The target was Protein NATD1 from Meloidogyne.

Target sequence: MCNNKMLNFYTSKLSTGNNGYRILIEMASRIVEHNIKNLFFFIRLADKNQAILEYKKLPNQILELYHTEVPKEFGGKGIAKDLVKGAFRYCIDNNYKIYPTCSYVQKYSKDLATEEEKKIVVTDLK

Starting minibinder sequence: VDEDEIRRLLRRLFRMYFRQYYGRDPEEIEEAAARGAEEALRGVKDEEERRRLLEALEEIDRRIRQ

Folding the sequences together gives this model.
């Protein structure tokens, strides 16, 4: 039911005129895409900017998430959190584990991760 | 204005957004996205608003697909 509550919030804002278009653009700015060939997740931002979360493939179905970058003018808006949630979703759905070496992903894993997300975090490669 | 295209783009946007956050049953997400698209389209009262909505959705779709 959480999805229905959020969906109802967004759709009611869309139906109330000019604020609706702002909400739509805000939603779209949070979609996480995945460049599988070049090993990064990203969010497209205004003016050809992007936020990016880079990873390496390790043995045994482990992705090392090593670099998170959000352009300065887009900071403080939860974009890094969205990137990490997208990466966790992909890994859970595809049976990967996450080895976080980027400081933001380490913080997310400790302070913000759900129980489902925490189950796939490894801190020791042995 | 092509309401079916607005509906399609809205469903795609809501589906992508909710999938990445909740990981819920795909069928439930599709049903929620479809309901959201219909509700949003019903609230857009005239042809000018529908045109503006379509233009915004097309721009978002181009950005996502780049």
């Amino acid at each position: 039911m959480c999805n229905n509550k959020m969906l109802n919030f967004y759709t009611s804002k869309l139906s109330t005129g000019n604020n609706g278009y702002r909400i739509l653009i805000e939603m779209a700015s949070r979609i996480v895409e995945h460049n599988i060939k070049n090993l990064f997740f990203f969010i497209r931002l205004a003016d050809k900017n992007q936020a990016i979360l880079e990873y390496k493939k390790l043995p045994n179905q482990i992705l090392e998430l090593y670099h998170t970058e959000v352009p300065k003018e887009f900071g403080g808006k939860g974009i890094a959190k969205d990137l990490v949630k997208g990466a966790f979703r992909y890994c859970i759905d595809n049976n990967y584990k996450i080895y976080p070496t980027c400081s933001y992903v380490q913080k997310y894993s400790k302070d913000l991760a759900t129980e489902e997300e925490k189950k796939i975090v490894v801190t020791d490669l042995k | 204005v092509d309401e079916d295209e607005i509906r399609r783009l809205l469903r795609r946007l809501f589906r992508m957004y909710f999938r990445q956050y909740y990981g819920r049953d795909p069928e439930e997400i599709e049903e929620a996205a479809a309901r959201g698209a219909e509700e949003a389209l019903r609230g857009v009262k005239d042809e000018e608003e529908r045109r503006r909505l379509l233009e915004a959705l097309e721009e978002i779709d181009r950005r996502i697909r780049q």

Every structure and binding outcome described here was computed, not measured.

The first step made the change Y22F in the binder's first helix, where the tyrosine lay against target C2 and N3. Applied to this binder, it yielded predicted binding equivalent to that of the starting design, which remained the running best. The variant could not be placed reliably on the target, so the phenylalanine's contacts were unknown.

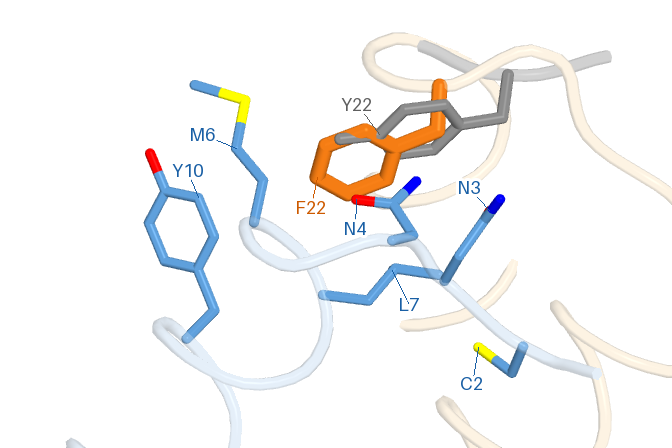
Y22F near target C2, N3, L7 and Y10, with the old side chain in gray, the new one in orange and target residues in blue. Each close-up shows one of several predicted models, with close polar atoms joined by dashes; a bond that most other predictions lack is treated as absent in the text.

The second step combined Y21Q/Y22F/V44I. Binder Y21 had hydrogen-bonded to target D82 and leaned on K85, Y22 had touched target C2 and N3, and the loop residue V44 had no steady partner. The result was a large improvement in predicted binding, and all three changes were carried forward. In a shifted pose, Q21 only grazed target K81, D82 and K85, F22 met target L7, and I44 reached target Y21. A smaller residue at 21 and a longer hydrophobic one at 44 may both have helped, but this step did not separate them.

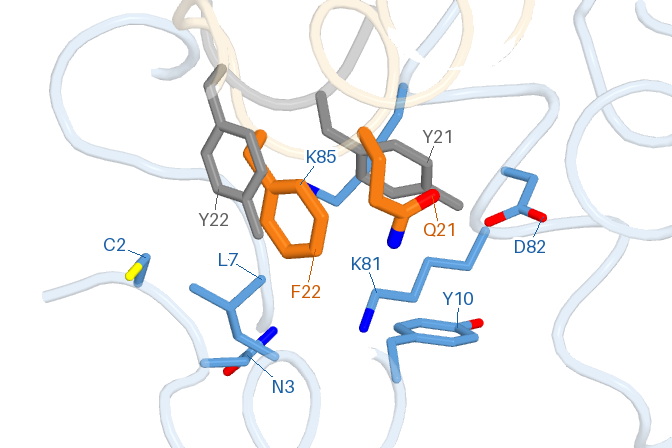
Y21Q and Y22F with target C2, N3, L7, K81, D82 and K85.

Next came M16Y/I44A/E55R. M16 had brushed target I31, I44 had rested on target Y21, and E55, in the third helix, had made no lasting contact. With these changes applied, binding was expected to weaken greatly, and they were discarded. No reliable pose emerged, although alanine was plausibly too short to preserve the contact made by I44.

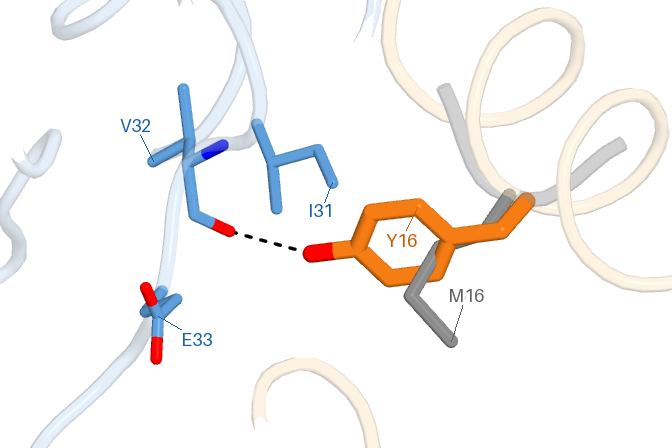
M16Y beside target I31, V32 and E33.

The fourth step, I60E, replaced a third-helix isoleucine that lightly touched target A28. Relative to the running best, the variant was predicted to bind worse and was not kept. The glutamate lay against A28, while the pose moved and binder Y17 lost target R30 and I31. The likely cost was placing a carboxylate against a nonpolar side chain, which cannot replace the water it sheds.

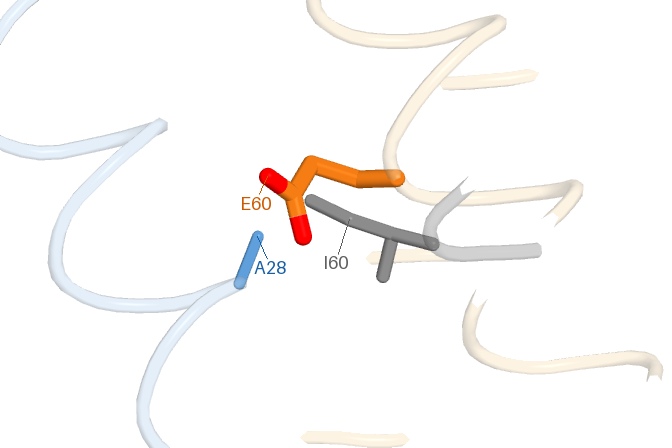
I60E beside target A28.

F14L altered a first-helix residue whose ring had rested on target L24 and M27. The modelled complex was tighter than with the running best, and the change was adopted. The new leucine touched target L14 and L24, and the binder settled differently: its Q20 gained a hydrogen bond to the backbone of target R30, and its R19 backbone gained one to target R89. Leucine probably suited this hydrophobic patch by keeping it covered with less bulk.

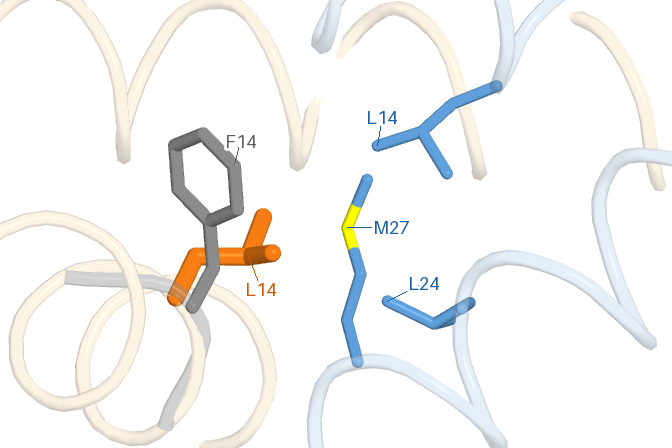
Binder F14L among target L14, L24 and M27.

The sixth step tried L14V/R19E/R52P. Binder L14 had contacted target L14 and L24, R19 had formed a salt bridge with target D93 while lying near the like-charged R89, and R52 had grazed target Y21. Binding dropped, according to the model, and the running best stood. V14 retained only target L24, E19 kept the backbone hydrogen bond but not the salt bridge, and P52 had no steady contact. Any of these losses, or proline's strain on the third helix, could have been responsible.

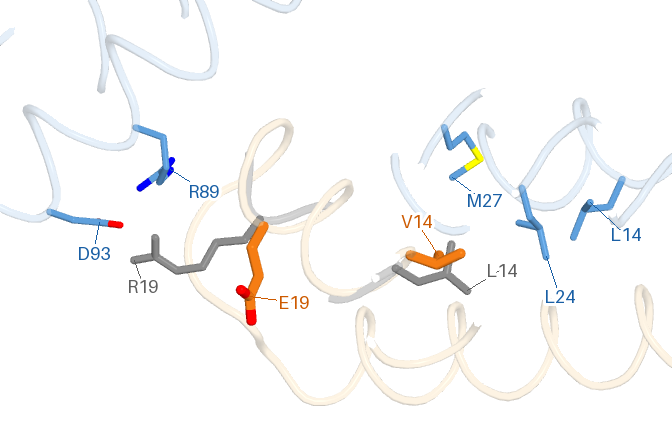
Binder L14V and R19E with target L14, L24, M27, R89 and D93.

F18P replaced a first-helix ring nestled against target L7, Y10 and T11. Applied to this binder, it yielded a far looser predicted complex and was rejected. The variant had no dependable pose. Proline both removed a broad hydrophobic surface and lacked the backbone NH needed within a helix, and either could account for the result.

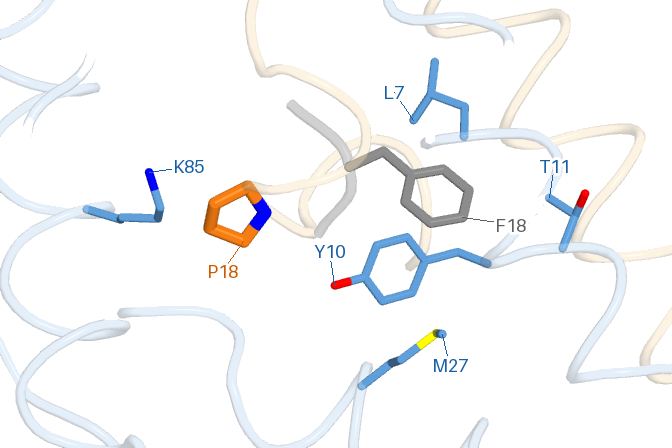
F18P laid onto the earlier design's pose, with target L7, Y10, T11 and M27.

The eighth step introduced I64V near the end of the third helix, where isoleucine touched target I31 and E33. What followed was no appreciable shift in predicted binding, so I64 stayed. Valine reached the same two residues, which suggested that the extra carbon of isoleucine contributed little there.

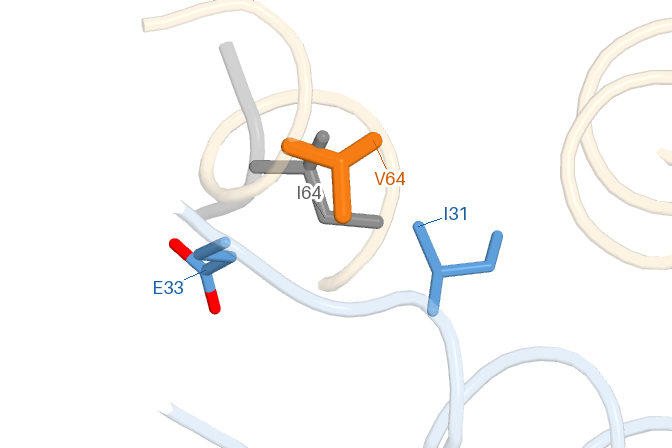
I64V beside target I31 and E33.

The ninth step was L14F/P26E/I44V. Binder L14 had sat against target L14 and L24, I44 had sat against target Y21, and P26, in the second helix, had no steady partner. When these changes were applied, computed binding weakened sharply, and none was retained. F14 touched target L14, L24 and M27, whereas E26 and V44 made no stable contact. Undoing the favorable F14L and losing the contact at 44 probably both mattered, though a cost from P26E could not be excluded.

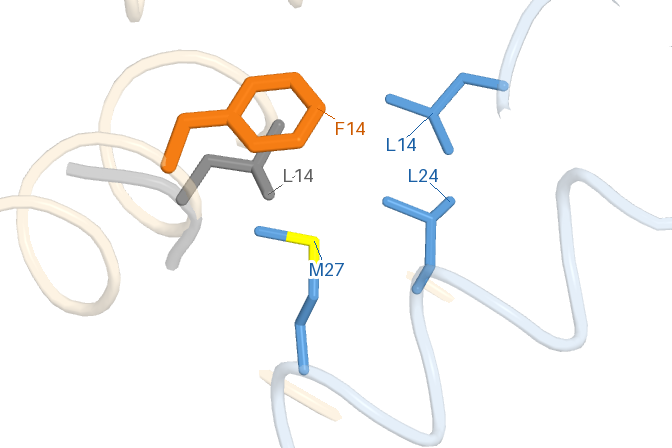
Binder L14F among target L14, L24 and M27.

G23W changed a glycine in the loop after the first helix, which had just reached target R89 and E116. Compared with the running best, this variant was predicted to bind worse, and glycine was kept. Tryptophan spread over target R89, I92 and E116, so the contacts did not explain the decline. The loop may have needed a backbone conformation that glycine adopts more easily.

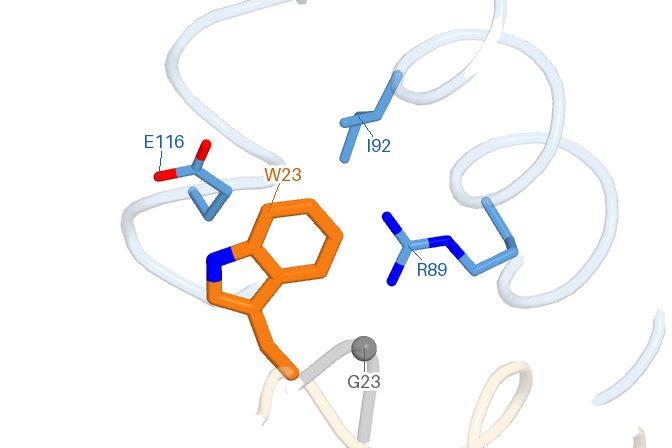
G23W with target R89, I92 and E116.

The eleventh step brought Q20Y/F22M/R63H. Q20 had hydrogen-bonded to the backbone of target R30 and V32, F22 had touched target M6, L7 and Y10, and R63 had lain along target R44. The complex bearing these changes was modelled as much looser, and they were set aside. No trustworthy pose was found. Losing the glutamine amide's hydrogen bonds was a plausible cause, but it was not tested alone.

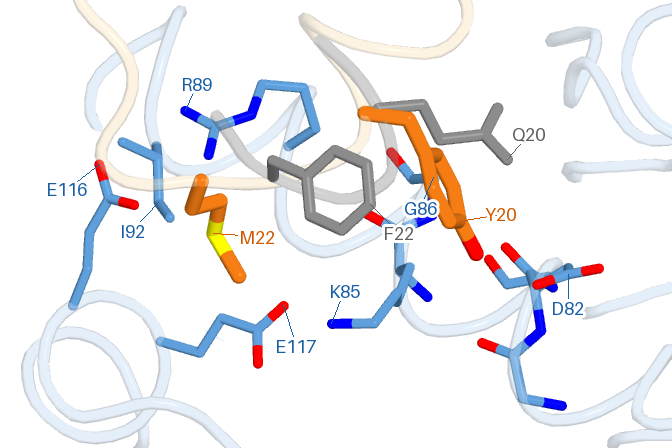
Q20Y and F22M laid onto the earlier design's pose, with target D82, K85, G86, R89 and E116.

L14E was tried next, at the binder leucine that met target L14 and L24. Binding fell steeply in the model, and leucine remained. The glutamate hydrogen-bonded to target Y10 and lay against L24 and M27, but the pose shifted, and binder F18 and F22 both lost target L7. The hydrogen bond apparently could not repay the cost of putting a charge in a hydrophobic patch.

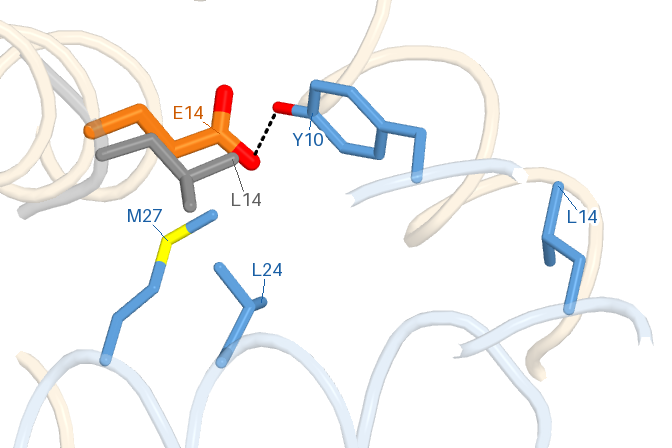
Binder L14E among target Y10, L14, L24 and M27.

The thirteenth step combined M16Y/Q21Y/G36A. M16 had rested on target I31, Q21 had hydrogen-bonded to target D82, and G36, in the second helix, had skimmed target T11 and L14. Together the changes yielded a much looser binder by prediction and were dropped. Without a reliable pose, no contact could be blamed, although both tyrosines added bulk at the interface.

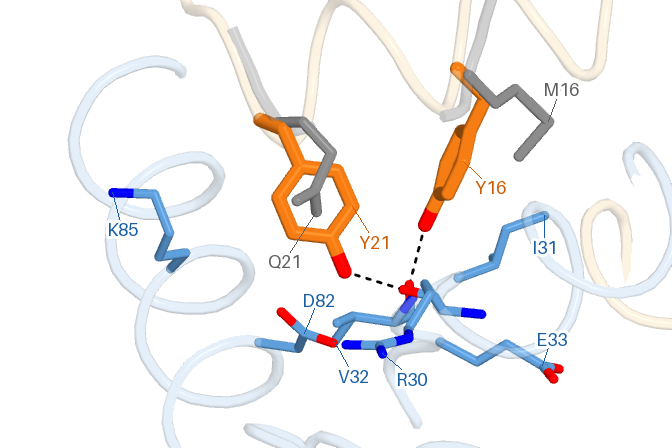
Q21Y and M16Y with target R30, I31, V32, D82 and K85.

I60E was then introduced again, now in the binder carrying F14L, where I60 lay against target A28. It brought a large decline in predicted binding, and isoleucine was retained. The variant could not be positioned with confidence. Two unfavorable results in different backgrounds suggested that this site suited a nonpolar side chain better than an acidic one.

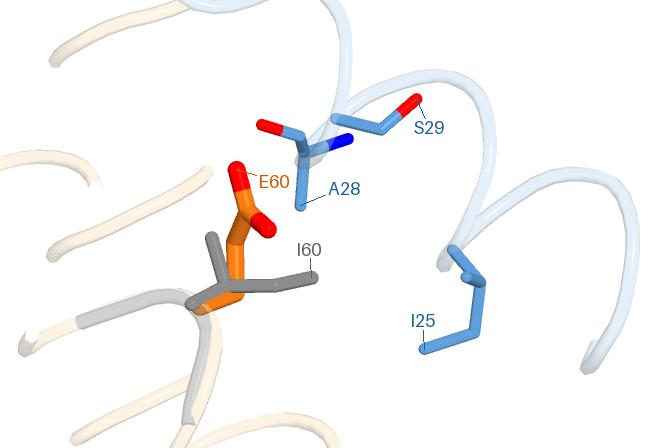
I60E laid onto the earlier design's pose, with target I25, A28 and S29.

The fifteenth step, G36L, gave a side chain to the second-helix glycine that had only skimmed target T11 and L14. With it applied, binding was expected to strengthen, and the variant became the running best. L36 fitted against target Y10, T11 and L14, while binder F18 exchanged target L7 and T11 for M6 and M27, and binder L14 exchanged target L14 for M27. Leucine probably filled a space left open by glycine, and may also have steadied the helix.

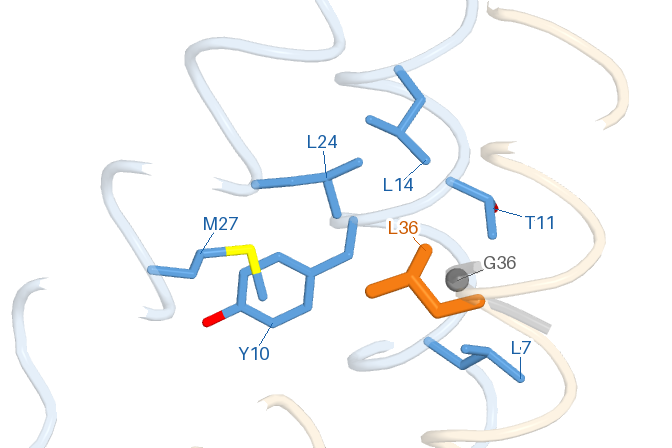
G36L with target L7, Y10, T11, L14, L24 and M27.

Q21Y, made alone, replaced the glutamine that hydrogen-bonded to target D82. Relative to the running best, it was predicted to bind far worse and was not adopted. Tyrosine also bonded to D82 and touched target M6 and K85, but binder R19 lost its hold on target R89, even as binder R24 gained a salt bridge to target D93. The larger ring may have disturbed the neighboring fit, which would suggest that Y21Q contributed to the gain in the second step.

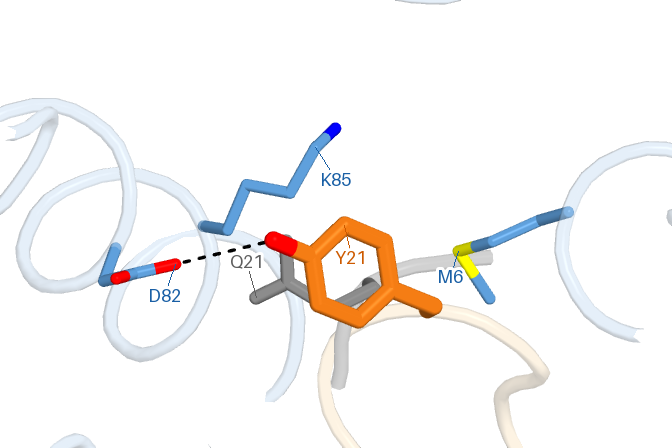
Binder Q21Y with target M6, D82 and K85.

The seventeenth step was L10A/F22L/E39Q, at binder residues that had touched target L24, M6 and T11, respectively. The resulting complex was computed to be looser than with the running best, and the changes were discarded. A10 and L22 kept their partners and Q39 moved to target L14, but binder Q20 and Q21 lost their hydrogen bonds to target R30 and D82, respectively. Smaller side chains may have seated the first helix less firmly, though no single change could be held responsible.

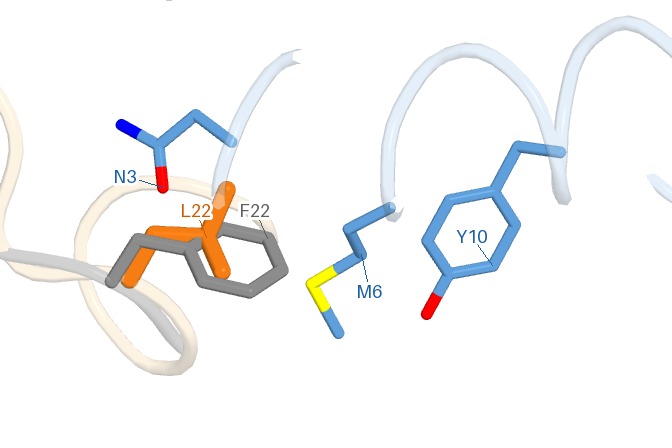
F22L with target N3, M6 and Y10.

The best design overall was therefore that of the fifteenth step, carrying F14L/Y21Q/Y22F/G36L/V44I. It was predicted to bind far better than the starting design, and its interface was modelled with confidence.

Final sequence: VDEDEIRRLLRRLLRMYFRQQFGRDPEEIEEAAARLAEEALRGIKDEEERRRLLEALEEIDRRIRQ

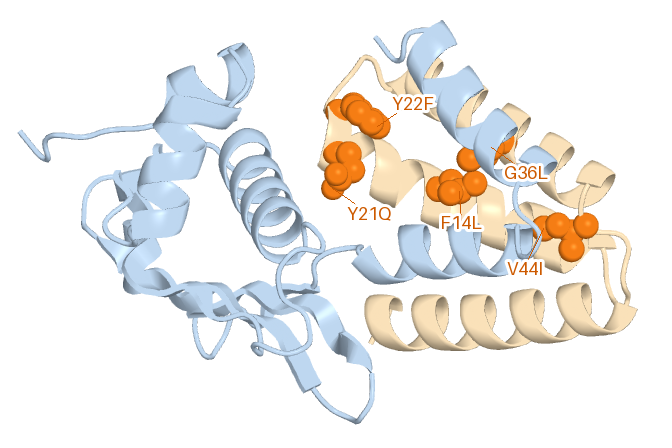
The whole final complex, with the target in pale blue, the binder in pale orange and side chains that differ from the start as orange spheres.

Taken together, the predictions favored a binder that covered the target's largely hydrophobic helical surface with nonpolar side chains of suitable size. They preferred leucine at binder position 14, against target L24 and M27, and at 36, against target Y10, T11 and L14. They also supported keeping F18 against target M6, Y10 and M27, and I60 against target A28. Isoleucine at 44, reaching target Y21, appeared helpful, although it was only varied alongside other changes, while position 64 accepted isoleucine or valine.

At the polar edge, the predictions favored glutamine at binder position 21, bonded to target D82. Less directly, they supported Q20 for its bonds to the backbone of target R30 and V32, and R19 for its salt bridge with target D93. They disfavored glutamate at 14 or 60, proline at 18, phenylalanine at 14, tyrosine at 21 and tryptophan in place of the loop glycine at 23. Added bulk was favored where it seemed to fill a gap, but touching more of the target did not by itself improve predicted binding.